Q: The target is NADH dehydrogenase I subunit F from Campylobacter, possibly just one domain of it: MKLHRYEPCKKALCILDMPSINHKELFKDLNTEENFYISCIKDKAFKAKFFKCEIASISFVLALLAKFACDDFSHFDEGFLSAESCVGEEEISEILAFLKEAEFIVFDENLKHHQDYENIKFFLSFLARKFDLKLTCSNQKEDELKPCEFKGLQDLQNYDGLVVFKALLDDGFLHCSRQFLTLCKLNDKDEICINFEGKSINTKIILDENLQGTIAFLNFKDEGFAFKKVSVKRL

The starting binder is a nanobody: QVQLQESGGGLVQAGGSLRLSCAASGSISSDSLRGWYRQAPGKQRELVAVILDDVPMYADSVKGRFTISRDNAKNTVYLQMDSLRPEDTAVYYCNADDMGRNGDNYWGQGTQVTVSS

A model of the two together, with the target as the first chain:
């Protein structure tokens, strides 16, 4: 399916994480009350209507949308998909109603690192055709989305505990909530070591009173999925 | 005015193979979602396979045994059914969803597949 550049003032369903930080130029065009977005993180600067899902559960949210848009997917287990994504029938119905009036789906380039990316591509292509929508990748390249095969949806990866989101911040510090500090038993401005996937990063932890929950933000080099389950300890 | 014509049904012994065809007459988009459904006596119609572009999706009960394919030049969709079992006995319907906000959903009249022990 062909990818298009987003056209300003066109109604869009956005599948983007922290677009005000990670997709600043695209965000300027998307930042209206006319748009919807689905993410596990609320972007307080984004005026679009927020639909919260669990970390990495977008494959299940897209499956729910397909299930209720088309009888061909009626065999999908709504109860399981809804429980795992924390997105219910009321939210799905509202998003489907919006898609009837929308013109774009805008999706995060980082989804190419999602373990279920082949199924995500299949559902994005299906929904775009079902609702006469254009697809835009957050990198704004006019490329082609090539789903290869649909295999049954994979179980979601476990993100219980502390998570770091790869955010394009101006500094290299770990920005977190008070809840994150409490769970780590750390203080603001402590020197810390972050461990994930056999890697270690030494930095400073910074309290950001505008953040909530167990997802902290860090600018770091990595070519994988933007959410990392981590351990954090004082140096 | 799209009409769908199934062919290739019949009687076959368990372990055998059949190839179903579904030709579409009239104007249907190459972007359409094409599929096969089946209905056994006393049961509801169930999905067997669908294809969007060249990407197939299968019901778990047929995965690895059935293959859906599409020939856009002939406006035809195929279902290759291998390693057939008695529980595959059903009327098989082809389907075309012409997609889009105003797209229509079309059904064939069905073809009987009977798998004997």
């Amino acid at each position: 399916m062909k990818l298009h550049r987003y056209e300003p003032c066109k109604k869009a369903l956005c599948i983007l994480d922290m677009p005000s930080i990670n997709h600043k130029e695209l965000f300027k065009d998307l930042n209206t009350e006319e748009n919807f977005y689905i993410s596990c993180i609320k972007d307080k600067a984004f005026k679009a209507k927020f639909f919260k899902c669990e970390i990495a559960s977008i494959s299940f949210v897209l499956a729910l949308l397909a299930k209720f848009a088309c009888d061909d997917f009626s065999h999908f287990d709504e109860g399981f998909l809804s429980a795992e994504s924390c997105v219910g029938e009321e939210e799905i119905s509202e998003i489907l109603a919006f898609l009837k009036e929308a013109e774009f789906i805008v999706f995060d380039e980082n989804l190419k690192h999602h373990q279920d990316y082949e199924n995500i591509k299949f559902f994005l292509s299906f929904l775009a055709r079902k609702f006469d929508l254009k697809l835009t990748c957050s990198n704004q390249k006019e490329d082609e989305l090539k789903p290869c095969e649909f295999k049954g949806l994979q179980d979601l990866q476990n993100y219980d505990g502390l998570v770091v989101f790869k955010a394009l911040l101006d500094d290299g510090f770990l920005h977190c909530s008070r809840q994150f500090l409490t769970l780590c038993k750390l203080n603001d401005k402590d020197e810390i070591c972050i461990n994930f996937e056999g890697k270690s990063i030494n930095t400073k932890i910074i309290l950001d009173e505008n953040l909530q929950g167990t997802i902290a933000f860090l600018n770091f080099k990595d070519e994988g999925f933007a959410f990392k389950k981590v351990s954090v300890k004082r140096l | 005015q799209v009409q769908l014509q199934e062919s290739g049904g019949g009687l076959v012994q368990a372990g055998g193979s059949l190839r179903l065809s579904c030709a579409a007459s009239g104007s249907i988009s190459s972007d359409s979602l094409r599929g096969w459904y089946r209905q056994a006596p006393g049961k509801q119609r169930e999905l067997v396979a669908v294809i969007l572009d060249d990407v197939p999706m299968y019901a778990d009960s047929v995965k690895g045994r059935f293959t859906i394919s599409r020939d856009n030049a002939k406006n035809t969709v195929y279902l290759q059914m291998d390693s057939l079992r008695p529980e595959d006995t059903a009327v098989y319907y082809c389907n075309a969803d012409d997609m889009g906000r105003n797209g229509d959903n079309y059904w064939g009249q069905g073809t009987q597949v009977t798998v004997s022990s």

How does it sit on the target?

A: Every structure and binding effect here comes from computation, not measurement. Numbering is sequential along each chain, not by an antibody scheme.

The binder's CDR2 lays Leu52, Val55 and Met57 across the target's Phe73, Phe122, Phe126 and Phe150. CDR3 holds the end of a target helix, around Arg129 and Lys130, while framework Tyr37 hydrogen-bonds to Asp72 in a target loop.

Q: Round 1 makes L33F, V50K and G100E. What happens?

A: Leu33 in CDR1 touches the target's Asp72 and Phe126, Val50 in CDR2 also meets Asp72, and Gly100 in CDR3 forms backbone hydrogen bonds with target Arg129 and Lys130. Computed binding drops sharply, and no reliable pose emerges. Three larger side chains may crowd the interface, but their effects cannot be separated.

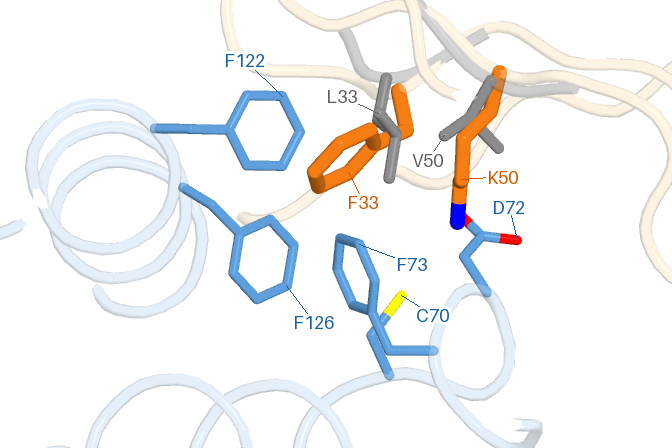
L33F and V50K are overlaid on the earlier pose, with old side chains gray, new ones orange, and target residues, including Asp72 and Phe126, blue. These views use one predicted model apiece and draw its polar contacts as dashes; the description keeps to bonds found in a majority of the models.

Q: What about L52V, V55P and D97R in round 2?

A: Leu52 rests on the target's Phe122, Phe126 and Arg129, and Val55 on its Phe122 and Pro147 to Glu149. Asp97 in CDR3 forms a salt bridge with target Lys130. The calculation strongly disfavors the set and cannot place the binder with confidence. Arginine could repel Lys130, while the other replacements may disturb CDR2 packing.

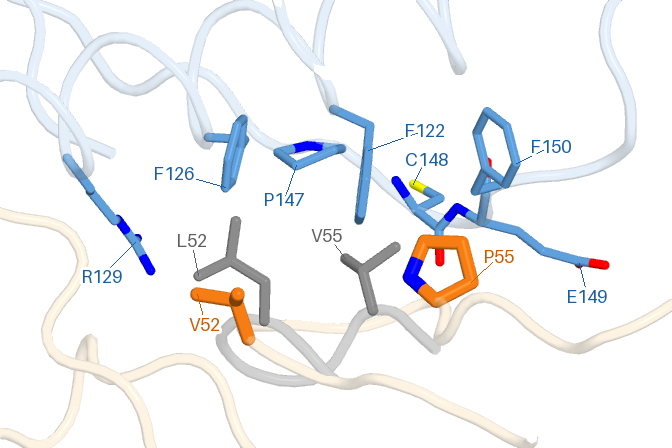
V55P and L52V are overlaid on the earlier pose near target Phe122, Phe126 and Arg129.

Q: Round 3 combines L33F, V50I and D97E. How does it fare?

A: Leu33 and Val50 both contact the target's Asp72, and Asp97 pairs with its Lys130. This variant underperforms badly in silico, with no dependable pose. Each replacement keeps its hydrophobic or acidic character, so size or shape probably matters at one or more of these sites.

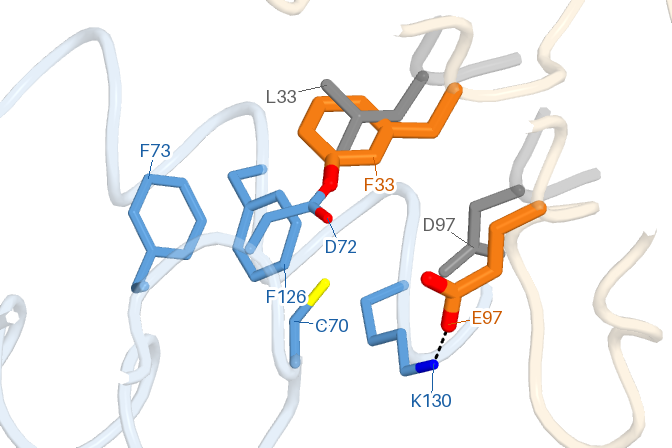
L33F and D97E appear with target Asp72, Phe126 and Lys130.

Q: And M57W alone, in round 4?

A: Met57 lies against the target's Phe73 and Phe150. Tryptophan is predicted to weaken binding. Its contacts are uncertain, but the rigid double ring may be too bulky for a space that accepts flexible methionine.

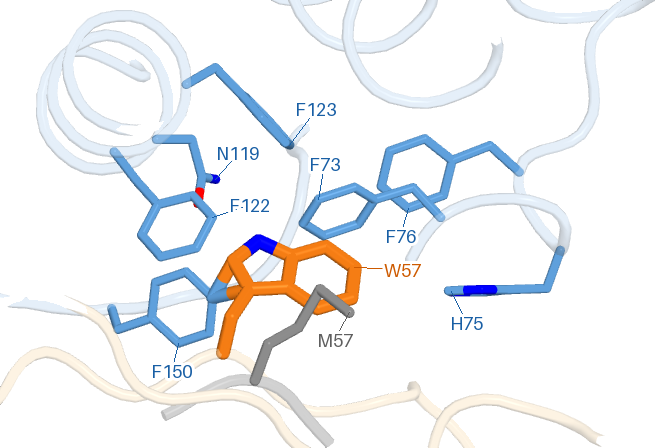
M57W is shown among target Phe73, Phe76, Phe122 and Phe150.

Q: What do V55N, P56H and R101W do in round 5?

A: Val55 touches the target's Phe122 and Pro147 to Glu149, and neighboring Pro56 grazes its Phe150. Arg101 in CDR3 hydrogen-bonds to the target backbone at Lys100, Ala102 and Phe131. Computed binding falls steeply, leaving no trustworthy pose. Tryptophan cannot reproduce arginine's several hydrogen bonds, and asparagine makes a hydrophobic contact polar, so either could contribute.

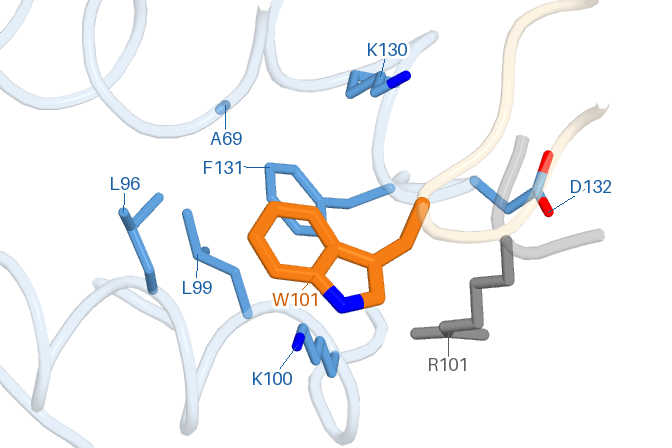
R101W is overlaid on the earlier pose near target Lys100, Phe131 and Asp132.

Q: Round 6 is N105K. What comes of it?

A: Asn105 in CDR3 has no steady contact with the target. Lysine is predicted to strengthen binding greatly, and this variant replaces the starting design as the current lead. Lys105 forms a salt bridge with target Asp72, and the binder's Asn95 gains a hydrogen bond to the same residue. A long, positive side chain apparently reaches an acid that asparagine does not.

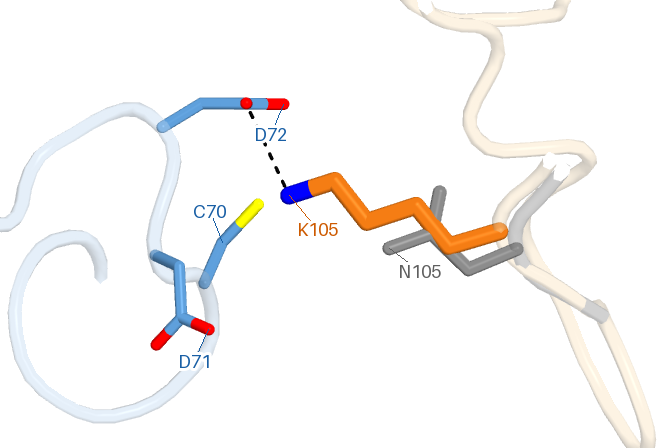
N105K is shown beside target Cys70, Asp71 and Asp72.

Q: How about D53Y, M57T and D97E in round 7?

A: In the current lead, Asp53 in CDR2 and Asp97 form salt bridges with the target's Arg129 and Lys130, respectively, while Met57 touches its Phe73, Phe76 and Phe150. The combination is predicted to be very harmful, and its pose is unresolved. Losing the charge pair with Arg129 is one plausible cause.

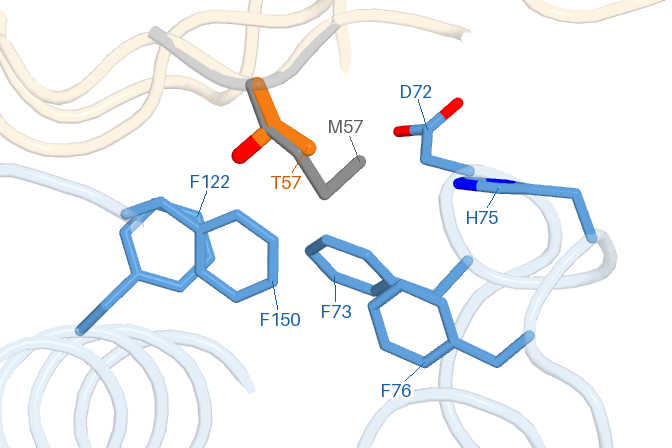
M57T is overlaid on the earlier pose near target Phe73, Phe76 and Phe150.

Q: What does K105E do in round 8?

A: It replaces the lysine paired with target Asp72. Computed binding goes down sharply, with no reliable pose. Glutamate probably turns attraction into repulsion near the target's Asp71 and Asp72, which fits the earlier gain from lysine.

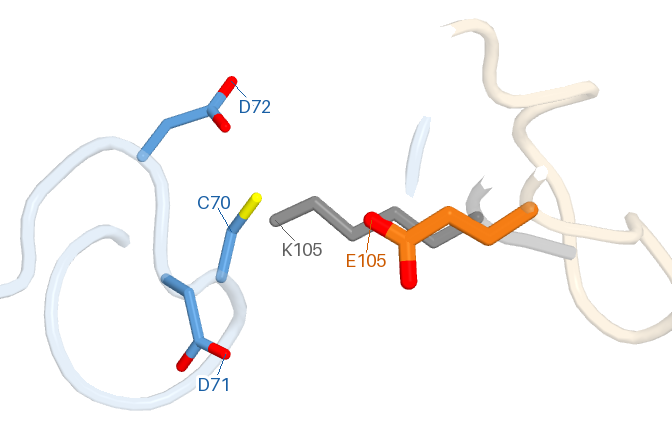
K105E appears with target Cys70, Asp71 and Asp72.

Q: Round 9 brings S30D, D31E and M57V. What follows?

A: In CDR1, Ser30 has no steady partner and Asp31 only brushes target Arg129. Met57 sits against the target's Phe73, Phe76 and Phe150. The variant outperforms the current lead in silico, so all three replacements carry forward. Glu31 rests against Arg129 and hydrogen-bonds to it through its own backbone, Val57 touches target Phe122 and Phe150, and Asp30 stays free. A closer hold on Arg129 or valine's compact fit could explain the gain.

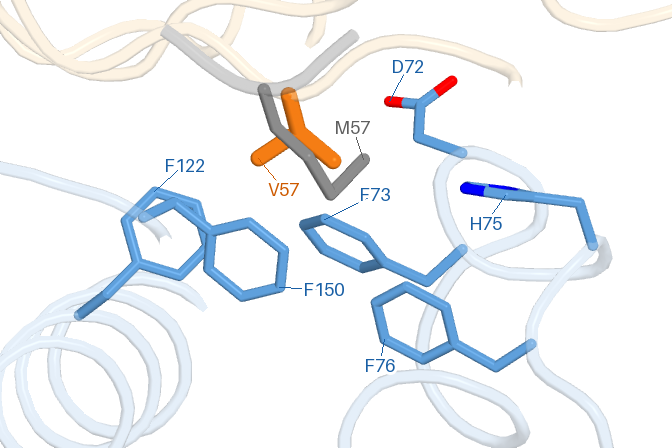
M57V is shown among target Phe73, Phe76, Phe122 and Phe150.

Q: And D54T, P56G and M99L in round 10?

A: Asp54 in CDR2 makes no lasting contact, Pro56 grazes target Phe150, and Met99 in CDR3 lies on the target's Phe126, Arg129 and Lys130. The calculation favors the set, which becomes the current lead. All three new residues have much the same contacts as before. Elsewhere, Leu52 gains contact with target Ser125, and Asp97 loses its salt bridge to Lys130. The loops may settle differently, but the contacts do not clearly explain the gain.

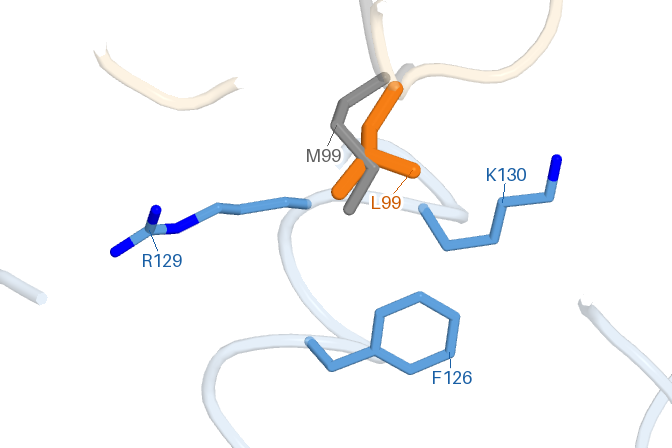
M99L is shown against target Phe126, Arg129 and Lys130.

Q: Round 11 makes V50R, V55W and L99D. What is predicted?

A: Val50 now touches the target's Asp72 and Phe73, Val55 its Phe122 and Pro147 to Phe150, and the binder's Leu99 its Phe126, Arg129 and Lys130. Binding is predicted to weaken greatly, and no pose is convincing. Putting two charges and a bulky ring into largely hydrophobic contacts probably disrupts the packing.

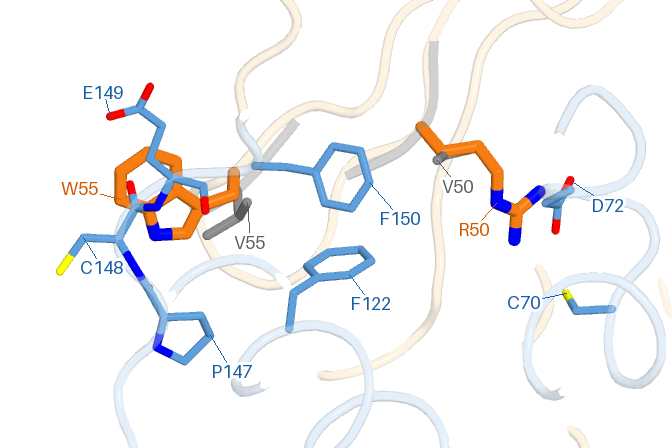
V55W and V50R are overlaid on the earlier pose near target Asp72, Phe122 and Phe150.

Q: What of D53Q, L99H and G100S in round 12?

A: All three binder residues meet target Arg129: Asp53 by a salt bridge, Leu99 by packing and Gly100 by a backbone hydrogen bond. The variant is strongly disfavored by the calculation, and its placement is uncertain. The replacements may together loosen the grip on that arginine.

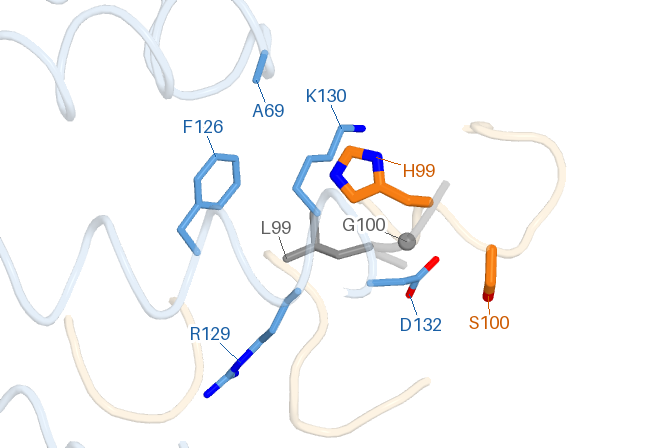
L99H and G100S are overlaid on the earlier pose near target Phe126, Arg129 and Lys130.

Q: How do L33I, G56S and K105R fare in round 13?

A: Leu33 contacts the target's Asp72 and Phe73, Gly56 skims its Phe150, and Lys105 by now only brushes its Asp71 and Asp72. Computed binding goes down. Arg105 makes a salt bridge with Asp72, but Ile33 trades Asp72 for target Phe126, and Leu52 loses target Ser125. Ser56 still skims Phe150. The altered packing may cost more than the salt bridge returns.

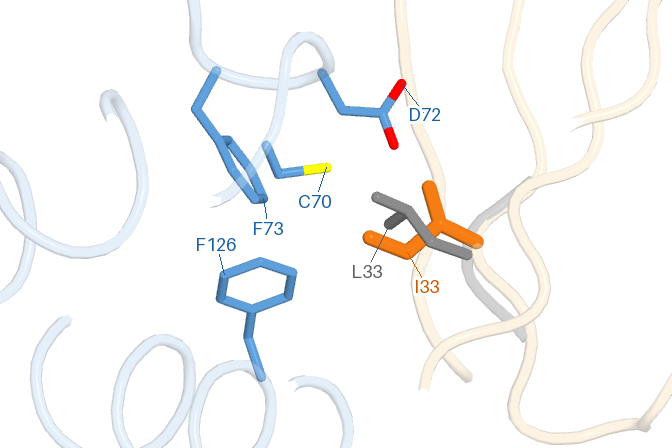
L33I is shown with target Asp72, Phe73 and Phe126.

Q: Round 14 is L99R alone. What happens?

A: The binder's Leu99 lies against target Phe126, Arg129 and Lys130. Arginine is predicted to be very harmful and yields no dependable pose. Its positive charge would sit beside two others, so repulsion is a likely reason.

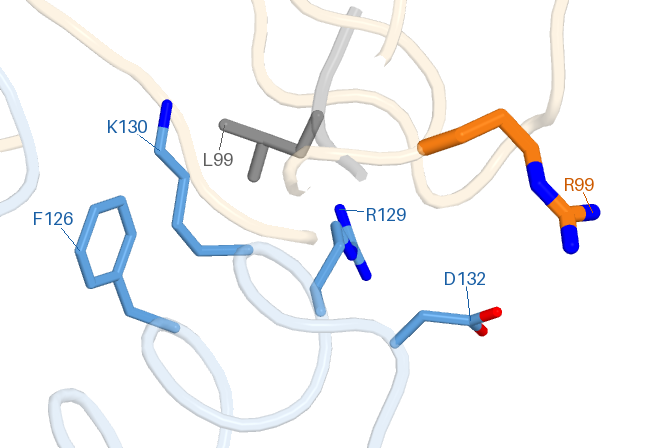
L99R appears with target Phe126, Arg129, Lys130 and Asp132.

Q: And L99F in round 15?

A: This replaces the same leucine on the same three target residues, and it underperforms in silico, though less severely than arginine. Phe99 keeps those partners, but Leu33 loses target Phe73, Gly100 loses its backbone bond to target Arg129, and Arg101 loses a hydrogen bond to the backbone of the target's own Leu99. The larger ring seems to nudge the binder out of position.

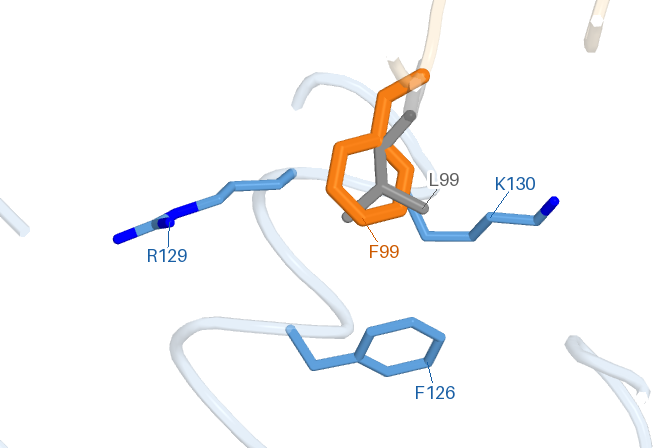
L99F is shown against target Phe126, Arg129 and Lys130.

Q: What does V55N do by itself in round 16?

A: Val55 nestles against the target's Phe122 and its loop from Pro147 to Phe150. Computed binding falls a long way. Asn55 hydrogen-bonds to the backbone of target Cys148 but touches only that residue and Phe122. One new hydrogen bond apparently cannot repay the loss of broad nonpolar contact.

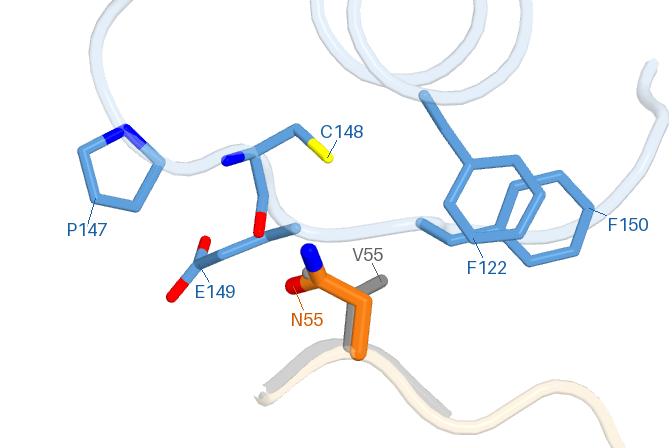
V55N is shown with target Phe122 and Pro147 to Phe150.

Q: Round 17 makes I28V, D98Q and D104E. What is the result?

A: Ile28 in CDR1 and Asp98 and Asp104 in CDR3 have no steady target contacts. The replacements are predicted to be harmless, leaving computed binding about the same, and the current lead stays. The new residues find no partners either, which probably explains the lack of change.

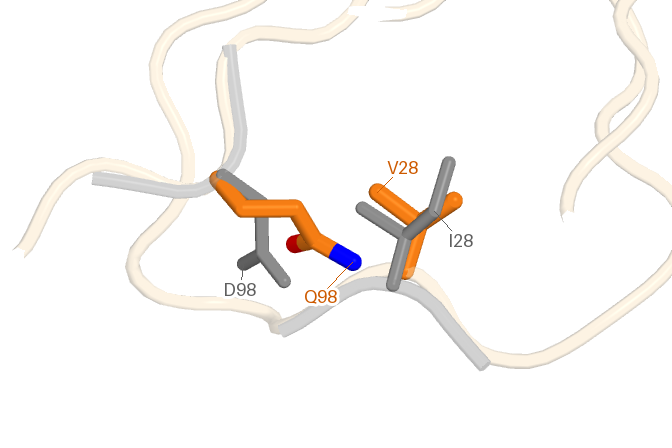
I28V and D98Q are shown, with no target residue near enough to draw.

Q: Which design comes out best overall?

A: The one from round 10, which carries S30D, D31E, D54T, P56G, M57V, M99L and N105K. It has a confidently modelled interface and is predicted to bind far better than the starting design.

Its sequence is: QVQLQESGGGLVQAGGSLRLSCAASGSISDESLRGWYRQAPGKQRELVAVILDTVGVYADSVKGRFTISRDNAKNTVYLQMDSLRPEDTAVYYCNADDLGRNGDKYWGQGTQVTVSS

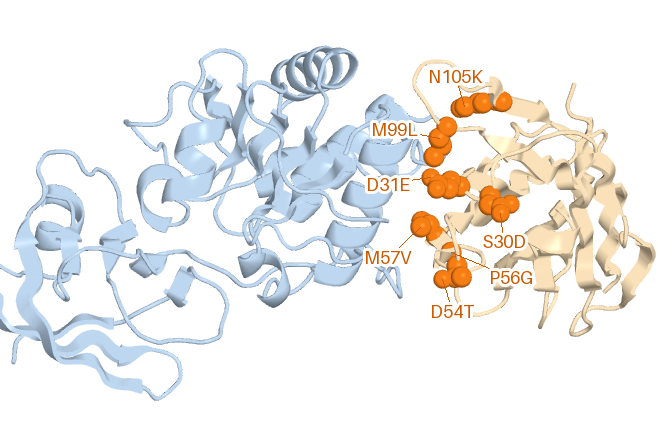
The whole final complex shows the target in pale blue and the binder in pale orange, with side chains that differ from the start as orange spheres.

Q: What does this target want from a binder?

A: The predictions favor compact hydrophobic side chains over the target's phenylalanines: leucine at binder positions 33, 52 and 99, and valine at 50, 55 and 57. Single replacements support this most directly at 55 and 99.

Around that core, the favored design keeps polar anchors: Glu31, Asp53 and the Gly100 backbone on target Arg129, Tyr37 on target Asp72, and Arg101 on the target backbone, though none is tested alone. Lysine at binder position 105, near Asp72, gives the only predicted gain traceable to one replacement, even though its salt bridge does not persist in the final model.

The calculations argue against an acid at 105, a positive charge at 99, a polar residue such as asparagine at 55, and bulky rings at 57 or 99.